Target, YlxR domain-containing protein: MGAEQRQIPARTCVLCRNRRQKDVLFRIVRTPEGDIVFDKTGKLNGRGAYVCRDDGCWDDDVYRGKLQAALKIEIDDSTFKLLYRSINSVIDE

Starting nanobody, numbered sequentially: DVQLVESGGGLVQPGGSLRLSCAASESNISKYNMAWYRQGPGEQRELVAVILIYDVTDYADSVKGRFTISRDNAKNMVYLLMSNLRPEDTAVYYCNRYSGGPWGQGTQVTVSS

Predicted complex (target, then binder):
């Protein structure tokens, strides 16, 4: 028993609701100071939510509302798009 | 909270360039999304540029291609390099966290022939 995949916790993308292993998801954090950031290292303090990188999820106001609910903070369209760029910037590098 | 002091403004002719500086104290800006805002006469303060903690940037359409936001985390500084300045860029410029915080005095930029 003990396959390594069974040791990688699964999480649900709050945008599209697909369940995926945590290592292919991206953590978005609302820090205690109120900033909303992509948590590249996994070490930032604050309320977190996991998201996948599907373009369809990031180009839809319904999904922005889901991230707002998960982080309990208002997220405008500009901020939502900046978060997606941040995730894509890390992947391309 | 981060305390911020803007500088580098002045009077410049159209087509000219300026570099604005934002000196932070009390806190390390590397943990924050940082932004420049401006407020023209009789207008509301508007976002000009933003730089995220991983140095992803974005700009208002009116300044895209002419302005560059950057930061130096070691010096705890944020910069706005403004090129090809126009009279409509005349405003008081403010630095702040993108999520908000106390406003400084700002630095005046005046673009006039």
């Amino acid at each position: 028993m003990g396959a390594e995949q069974r040791q990688i916790p699964a999480r649900t993308c709050v945008l599209c609701r697909n369940r995926r292993q945590k290592d292919v998801l991206f953590r978005i954090v609302r820090t205690p100071e109120g900033d909303i950031v992509f948590d590249k290292t996994g070490k930032l303090n604050g309320r977190g939510a996991y998201v996948c990188r599907d373009d369809g999820c990031w180009d839809d106001d319904v999904y922005r509302g889901k991230l707002q609910a998960a982080l309990k903070i208002e997220i405008d369209d500009s901020t939502f798009k900046l978060l997606y760029r941040s995730i894509n910037s890390v992947i391309d590098e | 909270d981060v305390q911020l002091v803007e500088s580098g403004g002045g009077l410049v002719q159209p087509g000219g360039s300026l570099r604005l500086s934002c000196a932070a104290s009390e806190s390390n800006i590397s943990k924050y999304n940082m932004a420049w805002y401006r407020q023209g006469p009789g207008e509301q303060r508007e976002l000009v540029a933003v730089i995220l903690i991983y140095d992803v940037t974005d700009y208002a359409d009116s300044v895209k291609g002419r302005f560059t936001i950057s930061r130096d985390n070691a010096k705890n500084m944020v910069y706005l390099l403004m090129s090809n300045l126009r009279p409509e860029d005349t405003a008081v410029y403010y630095c702040n966290r993108y999520s908000g915080g106390p406003w400084g005095q700002g630095t005046q930029v005046t673009v006039s022939s």

All structures here are computed, so every binding effect is a prediction, not a measurement.

## Mutant 1

Relative to the starting design, p.Val56Leu, p.Arg97Tyr and p.Ser99Arg together are predicted to disfavor complex formation. No reliable pose emerges. Tyrosine cannot keep the salt bridge from binder Arg97, in CDR3, to target Asp35, which may contribute. The start remains the working design.

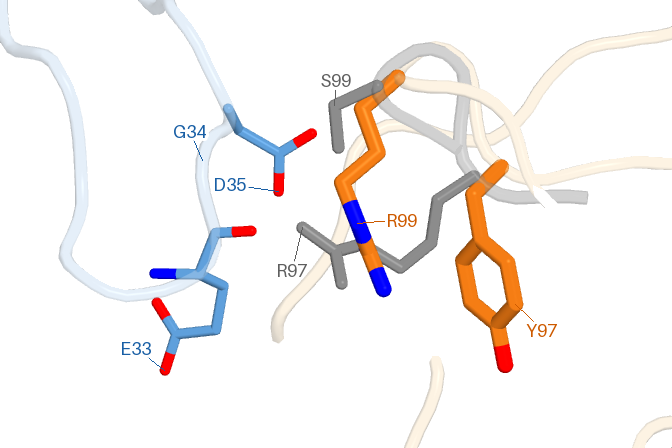
Mutations p.Ser99Arg and p.Arg97Tyr near target Glu33 and Asp35, with old side chains gray, new ones orange and target residues blue. These views use one predicted model apiece and draw its polar contacts as dashes; the text follows the consensus of the predictions, so the two can differ.

## Mutant 2

Modeled here are p.Tyr32Asp, p.Asp58Leu and p.Tyr98Lys, which appear to impair binding severely. The new contacts are uncertain. Possible costs are the salt bridge from binder Asp58, in CDR2, to target Arg85, and an acid placed where binder Tyr32 rests against target Glu33.

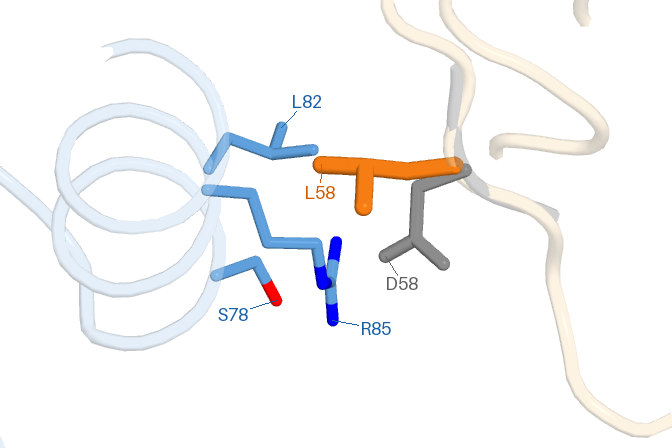
Mutation p.Asp58Leu overlaid on the earlier pose, near target Leu82 and Arg85.

## Mutant 3

With p.Val50Ser and p.Tyr98Arg, predicted binding goes down. Both original side chains lie against target Leu82. The mutant cannot be placed reliably, but polar replacements plausibly suit that leucine less well.

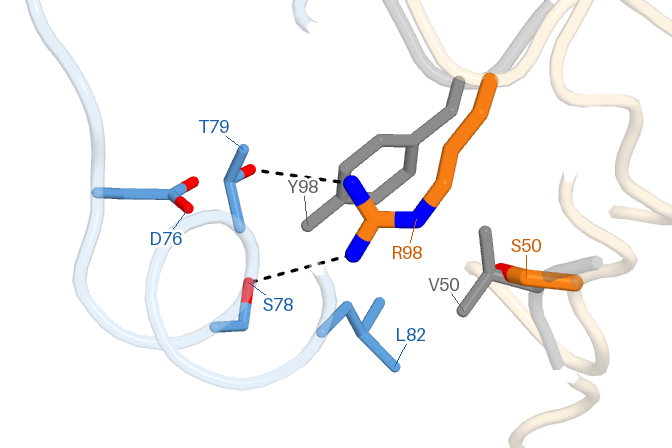
Mutations p.Tyr98Arg and p.Val50Ser near target Thr79 and Leu82.

## Mutant 4

Logged p.Asp58Phe and p.Ser99Asn. Predicted affinity: worsened. The pose is unresolved. Phenylalanine has no charge to offer target Arg85, and asparagine may not reproduce the serine's hydrogen bond to target Asp35.

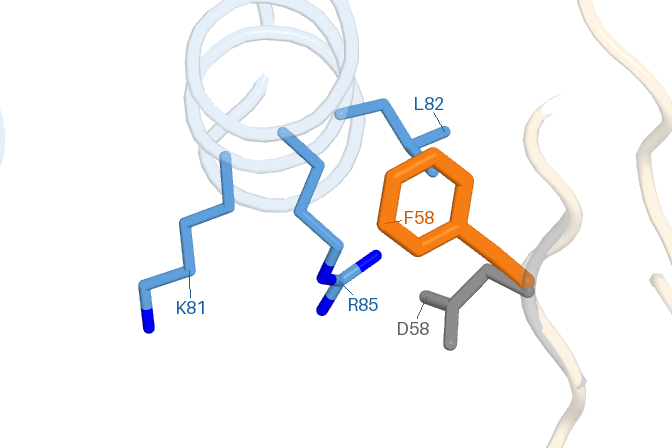
Mutation p.Asp58Phe overlaid on the earlier pose, near target Lys81, Leu82 and Arg85.

## Mutant 5

The pair p.Val56Leu and p.Asp58Asn appears detrimental to modeled binding, and gives no dependable pose. Leucine adds bulk where valine meets target Ser86. Asparagine keeps aspartate's shape without its charge, suggesting weaker attraction to target Arg85.

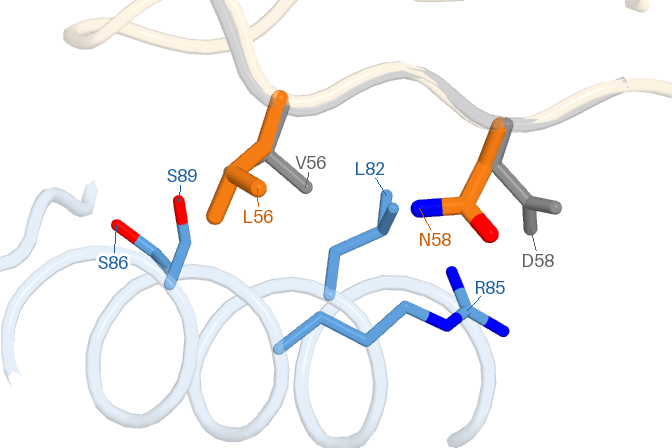
Mutations p.Asp58Asn and p.Val56Leu overlaid on the earlier pose, near target Arg85 and Ser86.

## Mutant 6

Under p.Leu52Arg, p.Ile53Val and p.Tyr98Phe, the interface is expected to become much weaker. Its geometry is uncertain. Arginine may fit poorly against target Leu82, valine offers target Val37 less surface, and phenylalanine lacks a hydroxyl for bonding to target Thr79.

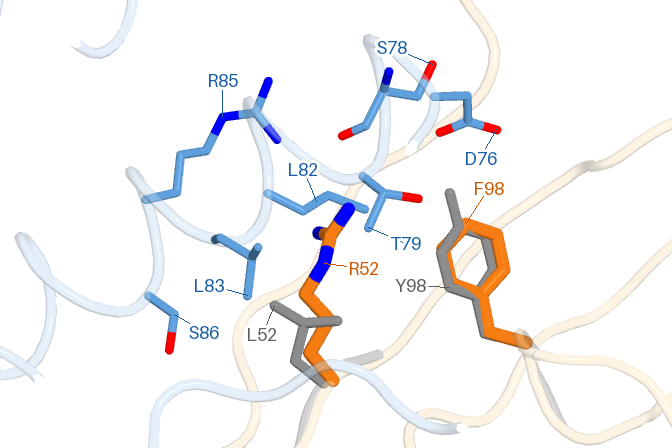
Mutations p.Leu52Arg and p.Tyr98Phe overlaid on the earlier pose, near target Thr79 and Leu82.

## Mutant 7

Relative to the working design, p.Ser30Gly with p.Leu52Glu is predicted to strongly favor complex formation. Binder position 30, in CDR1, has no stable target contact before or after. Binder Glu52 keeps the leucine's contact with target Leu82 and adds a hydrogen bond to target Ser86, plausibly packing with its stem while bonding through its tip.

Nearby, binder Ile53 reaches target Leu44, binder Tyr54 meets target Val37, and the backbone of binder Thr57 bonds to target Arg85. Binder Tyr98 loses touch with target Leu82. Neither mutation can be credited alone, and both enter the working design.

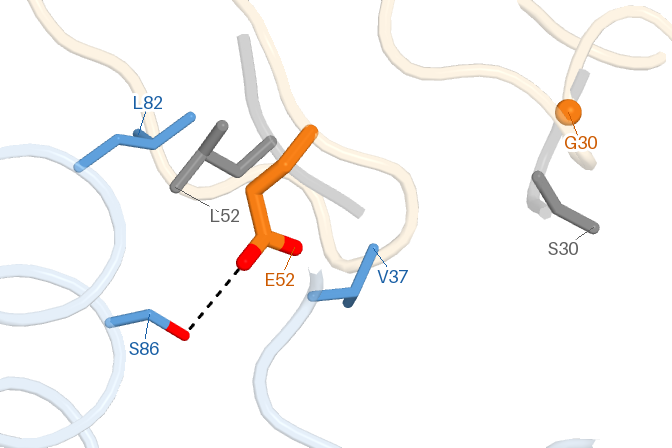
Mutations p.Leu52Glu and p.Ser30Gly, shown with target Val37, Leu82 and Ser86.

## Mutant 8

Modeled next are p.Val50Ser and p.Tyr54Ala, which appear to impair binding greatly. No trustworthy pose results. The smaller side chains may give up the valine's packing against target Leu82 and the tyrosine's against target Val37, Lys40 and Leu44.

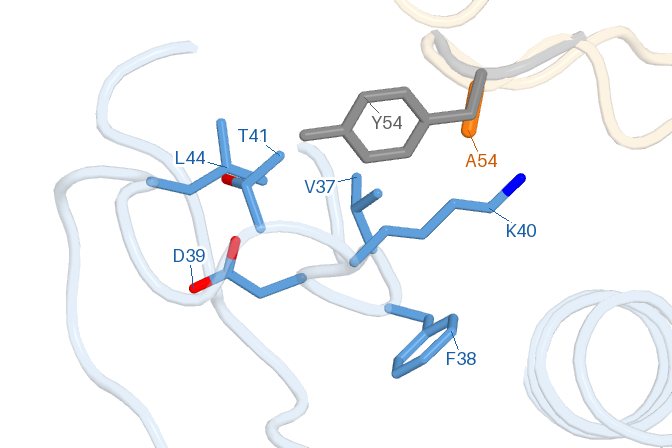
Mutation p.Tyr54Ala overlaid on the earlier pose, near target Val37, Lys40 and Leu44.

## Mutant 9

If you make p.Tyr32Glu and p.Tyr54Phe, predicted binding drops sharply, and the pose becomes uncertain. Binder position 54 loses only a hydroxyl, while position 32 trades a ring against target Glu33 for a like charge. Repulsion is plausible but not isolated.

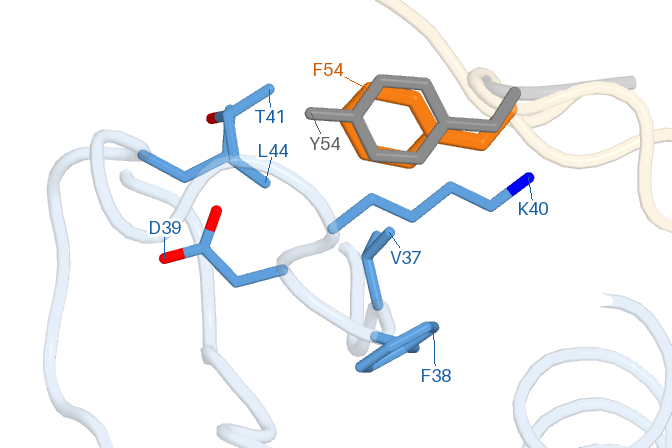
Mutation p.Tyr54Phe overlaid on the earlier pose, near target Val37, Lys40 and Leu44.

## Mutant 10

Logged p.Asn33Tyr and p.Asp58Trp. Predicted affinity: much worse. Binder Tyr33 retains the contacts with target Asp35 and adds target Val37, Leu82 and the Ile36 backbone. Binder Tyr54 leaves target Val37 and bonds to the backbone of target Phe38 and Lys40, while binder Ile53 loses target Leu44. Binder Trp58 rests on target Ser78, giving up the salt bridge to target Arg85. The losses may outweigh the added contacts.

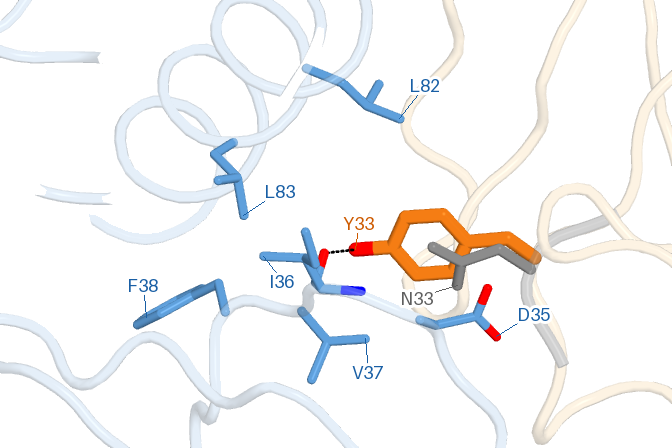
Mutation p.Asn33Tyr near target Asp35, Ile36, Val37 and Leu82.

## Mutant 11

The combination p.Glu52Leu, p.Tyr54Gly and p.Val56Phe appears beneficial to predicted binding. Binder Leu52 gives up the hydrogen bond to target Ser86 but spans target Val37 and Leu82. Binder Gly54 sheds the tyrosine's contacts. Binder Phe56 extends the valine's footprint on target Arg85 and Ser86 to Leu82 and Ser89, so broader packing along this helix may compensate.

Elsewhere, binder Asn33 regains its bond to the target Ile36 backbone, binder Arg97 its salt bridge to target Asp35, and binder Asp58 its contact with target Leu82. Hydrogen bonds disappear from binder Thr57 to target Arg85, and from binder Tyr98 to target Ser78 and the Thr79 backbone. All three mutations enter the working design, their separate effects unknown.

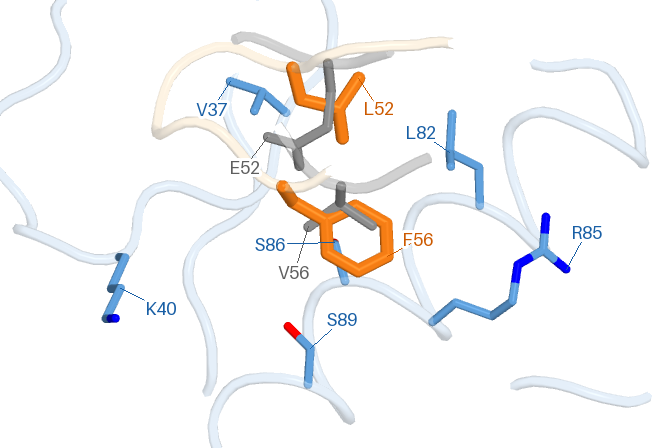
Mutations p.Val56Phe and p.Glu52Leu near target Val37, Leu82, Arg85, Ser86 and Ser89.

## Mutant 12

Under p.Leu52Val and p.Asp58Leu, the computed interface becomes far weaker, with no credible pose. Valine may be too short to span target Val37 and Leu82, and leucine cannot form a salt bridge with target Arg85.

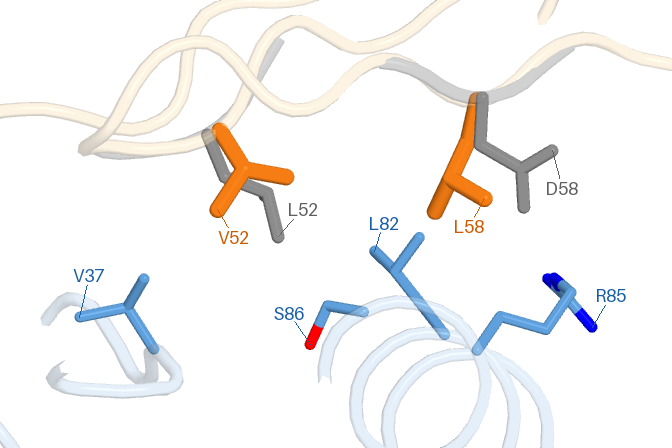
Mutations p.Asp58Leu and p.Leu52Val overlaid on the earlier pose, near target Val37, Leu82 and Arg85.

## Mutant 13

Relative to the working design, p.Asn33Lys, p.Arg97Asp and p.Tyr98Trp are predicted to strongly disfavor complex formation. New contacts cannot be assigned. Charge reversal at binder position 97 probably repels target Glu33 and Asp35, and lysine may lose the asparagine's bond to the target Ile36 backbone.

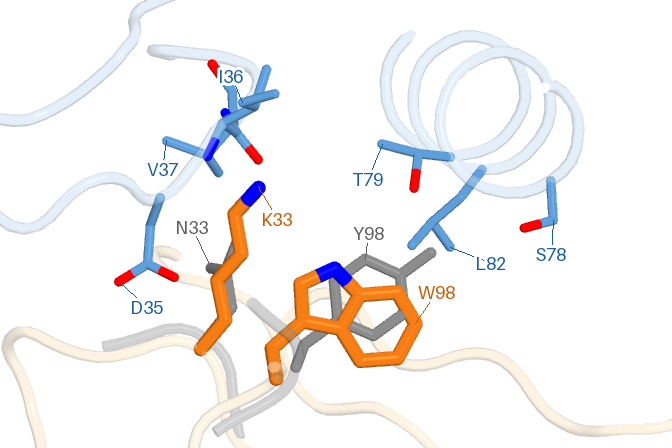
Mutations p.Tyr98Trp and p.Asn33Lys overlaid on the earlier pose, near target Asp35, Ile36, Thr79 and Leu82.

## Mutant 14

This model carries p.Tyr98Ala and p.Ser99Asn, which are predicted to impair binding. Alanine loses the tyrosine's hydrogen bond to target Thr79 and its packing on target Thr79 and Leu82. Binder Asn99 bonds to the backbone of target Gly34 instead of target Asp35, apparently without making up the difference.

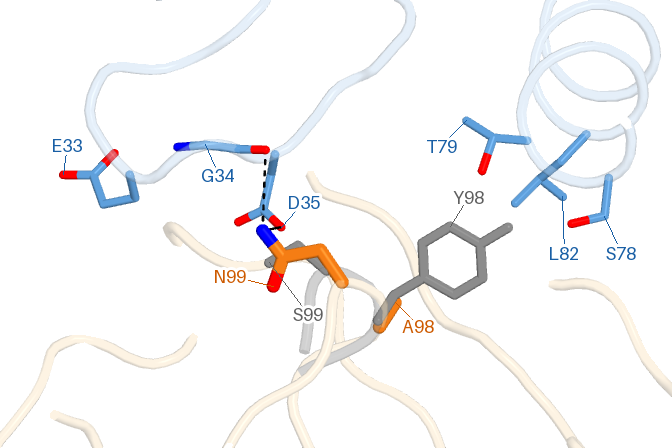
Mutations p.Ser99Asn and p.Tyr98Ala near target Gly34, Asp35, Thr79 and Leu82.

## Mutant 15

With p.Tyr32Ser, p.Arg97Lys and p.Ser99Lys, expected binding goes down. Binder Ser32 leaves target Glu33 and only grazes target Asp35. Binder Lys97 merely brushes target Glu33, losing arginine's hydrogen bond there and its salt bridge to target Asp35, so charge alone may not suffice. Binder Lys99 turns from target Asp35 to a salt bridge with target Asp76 and a hydrogen bond with target Ser78.

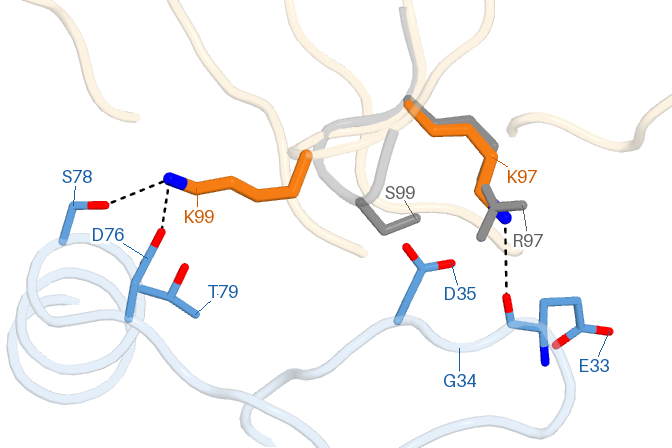
Mutations p.Ser99Lys and p.Arg97Lys near target Glu33, Asp35, Asp76 and Ser78.

## Mutant 16

Logged p.Asp58Asn and p.Tyr98Trp. Computed affinity: worsened. Tryptophan preserves the tyrosine's contacts and adds target Ser78. Asparagine reduces the salt bridge with target Arg85 to a hydrogen bond. That looks the likelier cost, though the larger ring may also contribute.

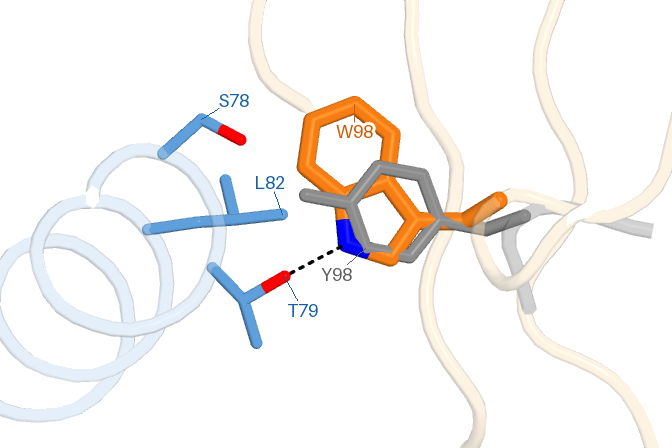
Mutation p.Tyr98Trp near target Ser78, Thr79 and Leu82.

## Mutant 17

Together, p.Asn33Tyr, p.Leu52Tyr and p.Tyr98Val appear highly detrimental to predicted binding. The model settles on no clear pose. The new rings may crowd the space around target Val37 and Leu82, and valine's side chain cannot hydrogen-bond to target Thr79.

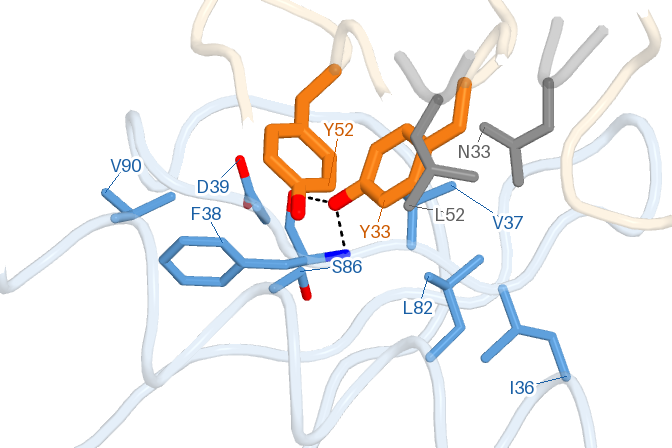
Mutations p.Asn33Tyr and p.Leu52Tyr near target Ile36, Val37, Leu82 and Ser86.

## Final design

Mutant 11 is the best overall, with a confidently modeled interface and far better predicted binding than the start. It carries p.Ser30Gly, p.Tyr54Gly and p.Val56Phe, with position 52 back to leucine.

Final sequence: DVQLVESGGGLVQPGGSLRLSCAASESNIGKYNMAWYRQGPGEQRELVAVILIGDFTDYADSVKGRFTISRDNAKNMVYLLMSNLRPEDTAVYYCNRYSGGPWGQGTQVTVSS

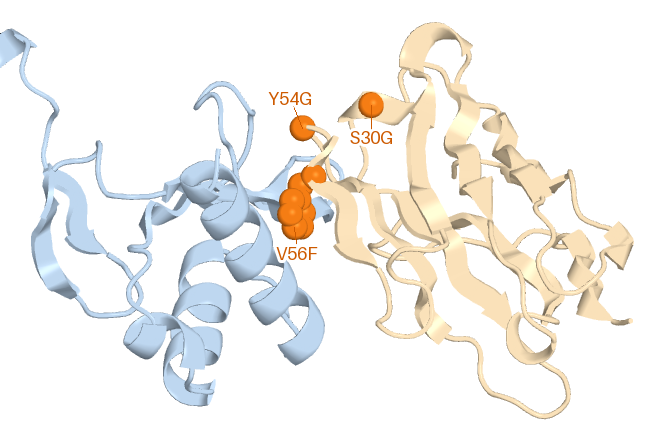
The final complex, with the target pale blue, the binder pale orange and side chains that differ from the start as orange spheres.

## What this target wants

The predictions favor nonpolar packing around target Leu82, supplied by binder Val50, Leu52, Phe56 and Tyr98, with the tyrosine also bonding to target Thr79. Binder Ile53 covers target Val37 and Leu44. Binder position 52 also accommodates glutamate, and the ring at 54 is dispensable, at least alongside Leu52 and Phe56.

Around that patch, they favor matched polar groups. Binder Asp58 pairs with target Arg85, and every mutant replacing it fares worse, though always alongside other mutations. Binder Lys31, Tyr32, Asn33, Arg97 and Ser99 engage the target's acidic stretch from Glu33 to Ile36, with the lysine and arginine supplying salt bridges.

Since no mutation is tested alone, the cautions are tentative. The models argue against acids at binder positions 32 and 97, losing the charge at 58, serine at 50, bulkier residues at 33, arginine, valine or tyrosine at 52, and replacing Tyr98.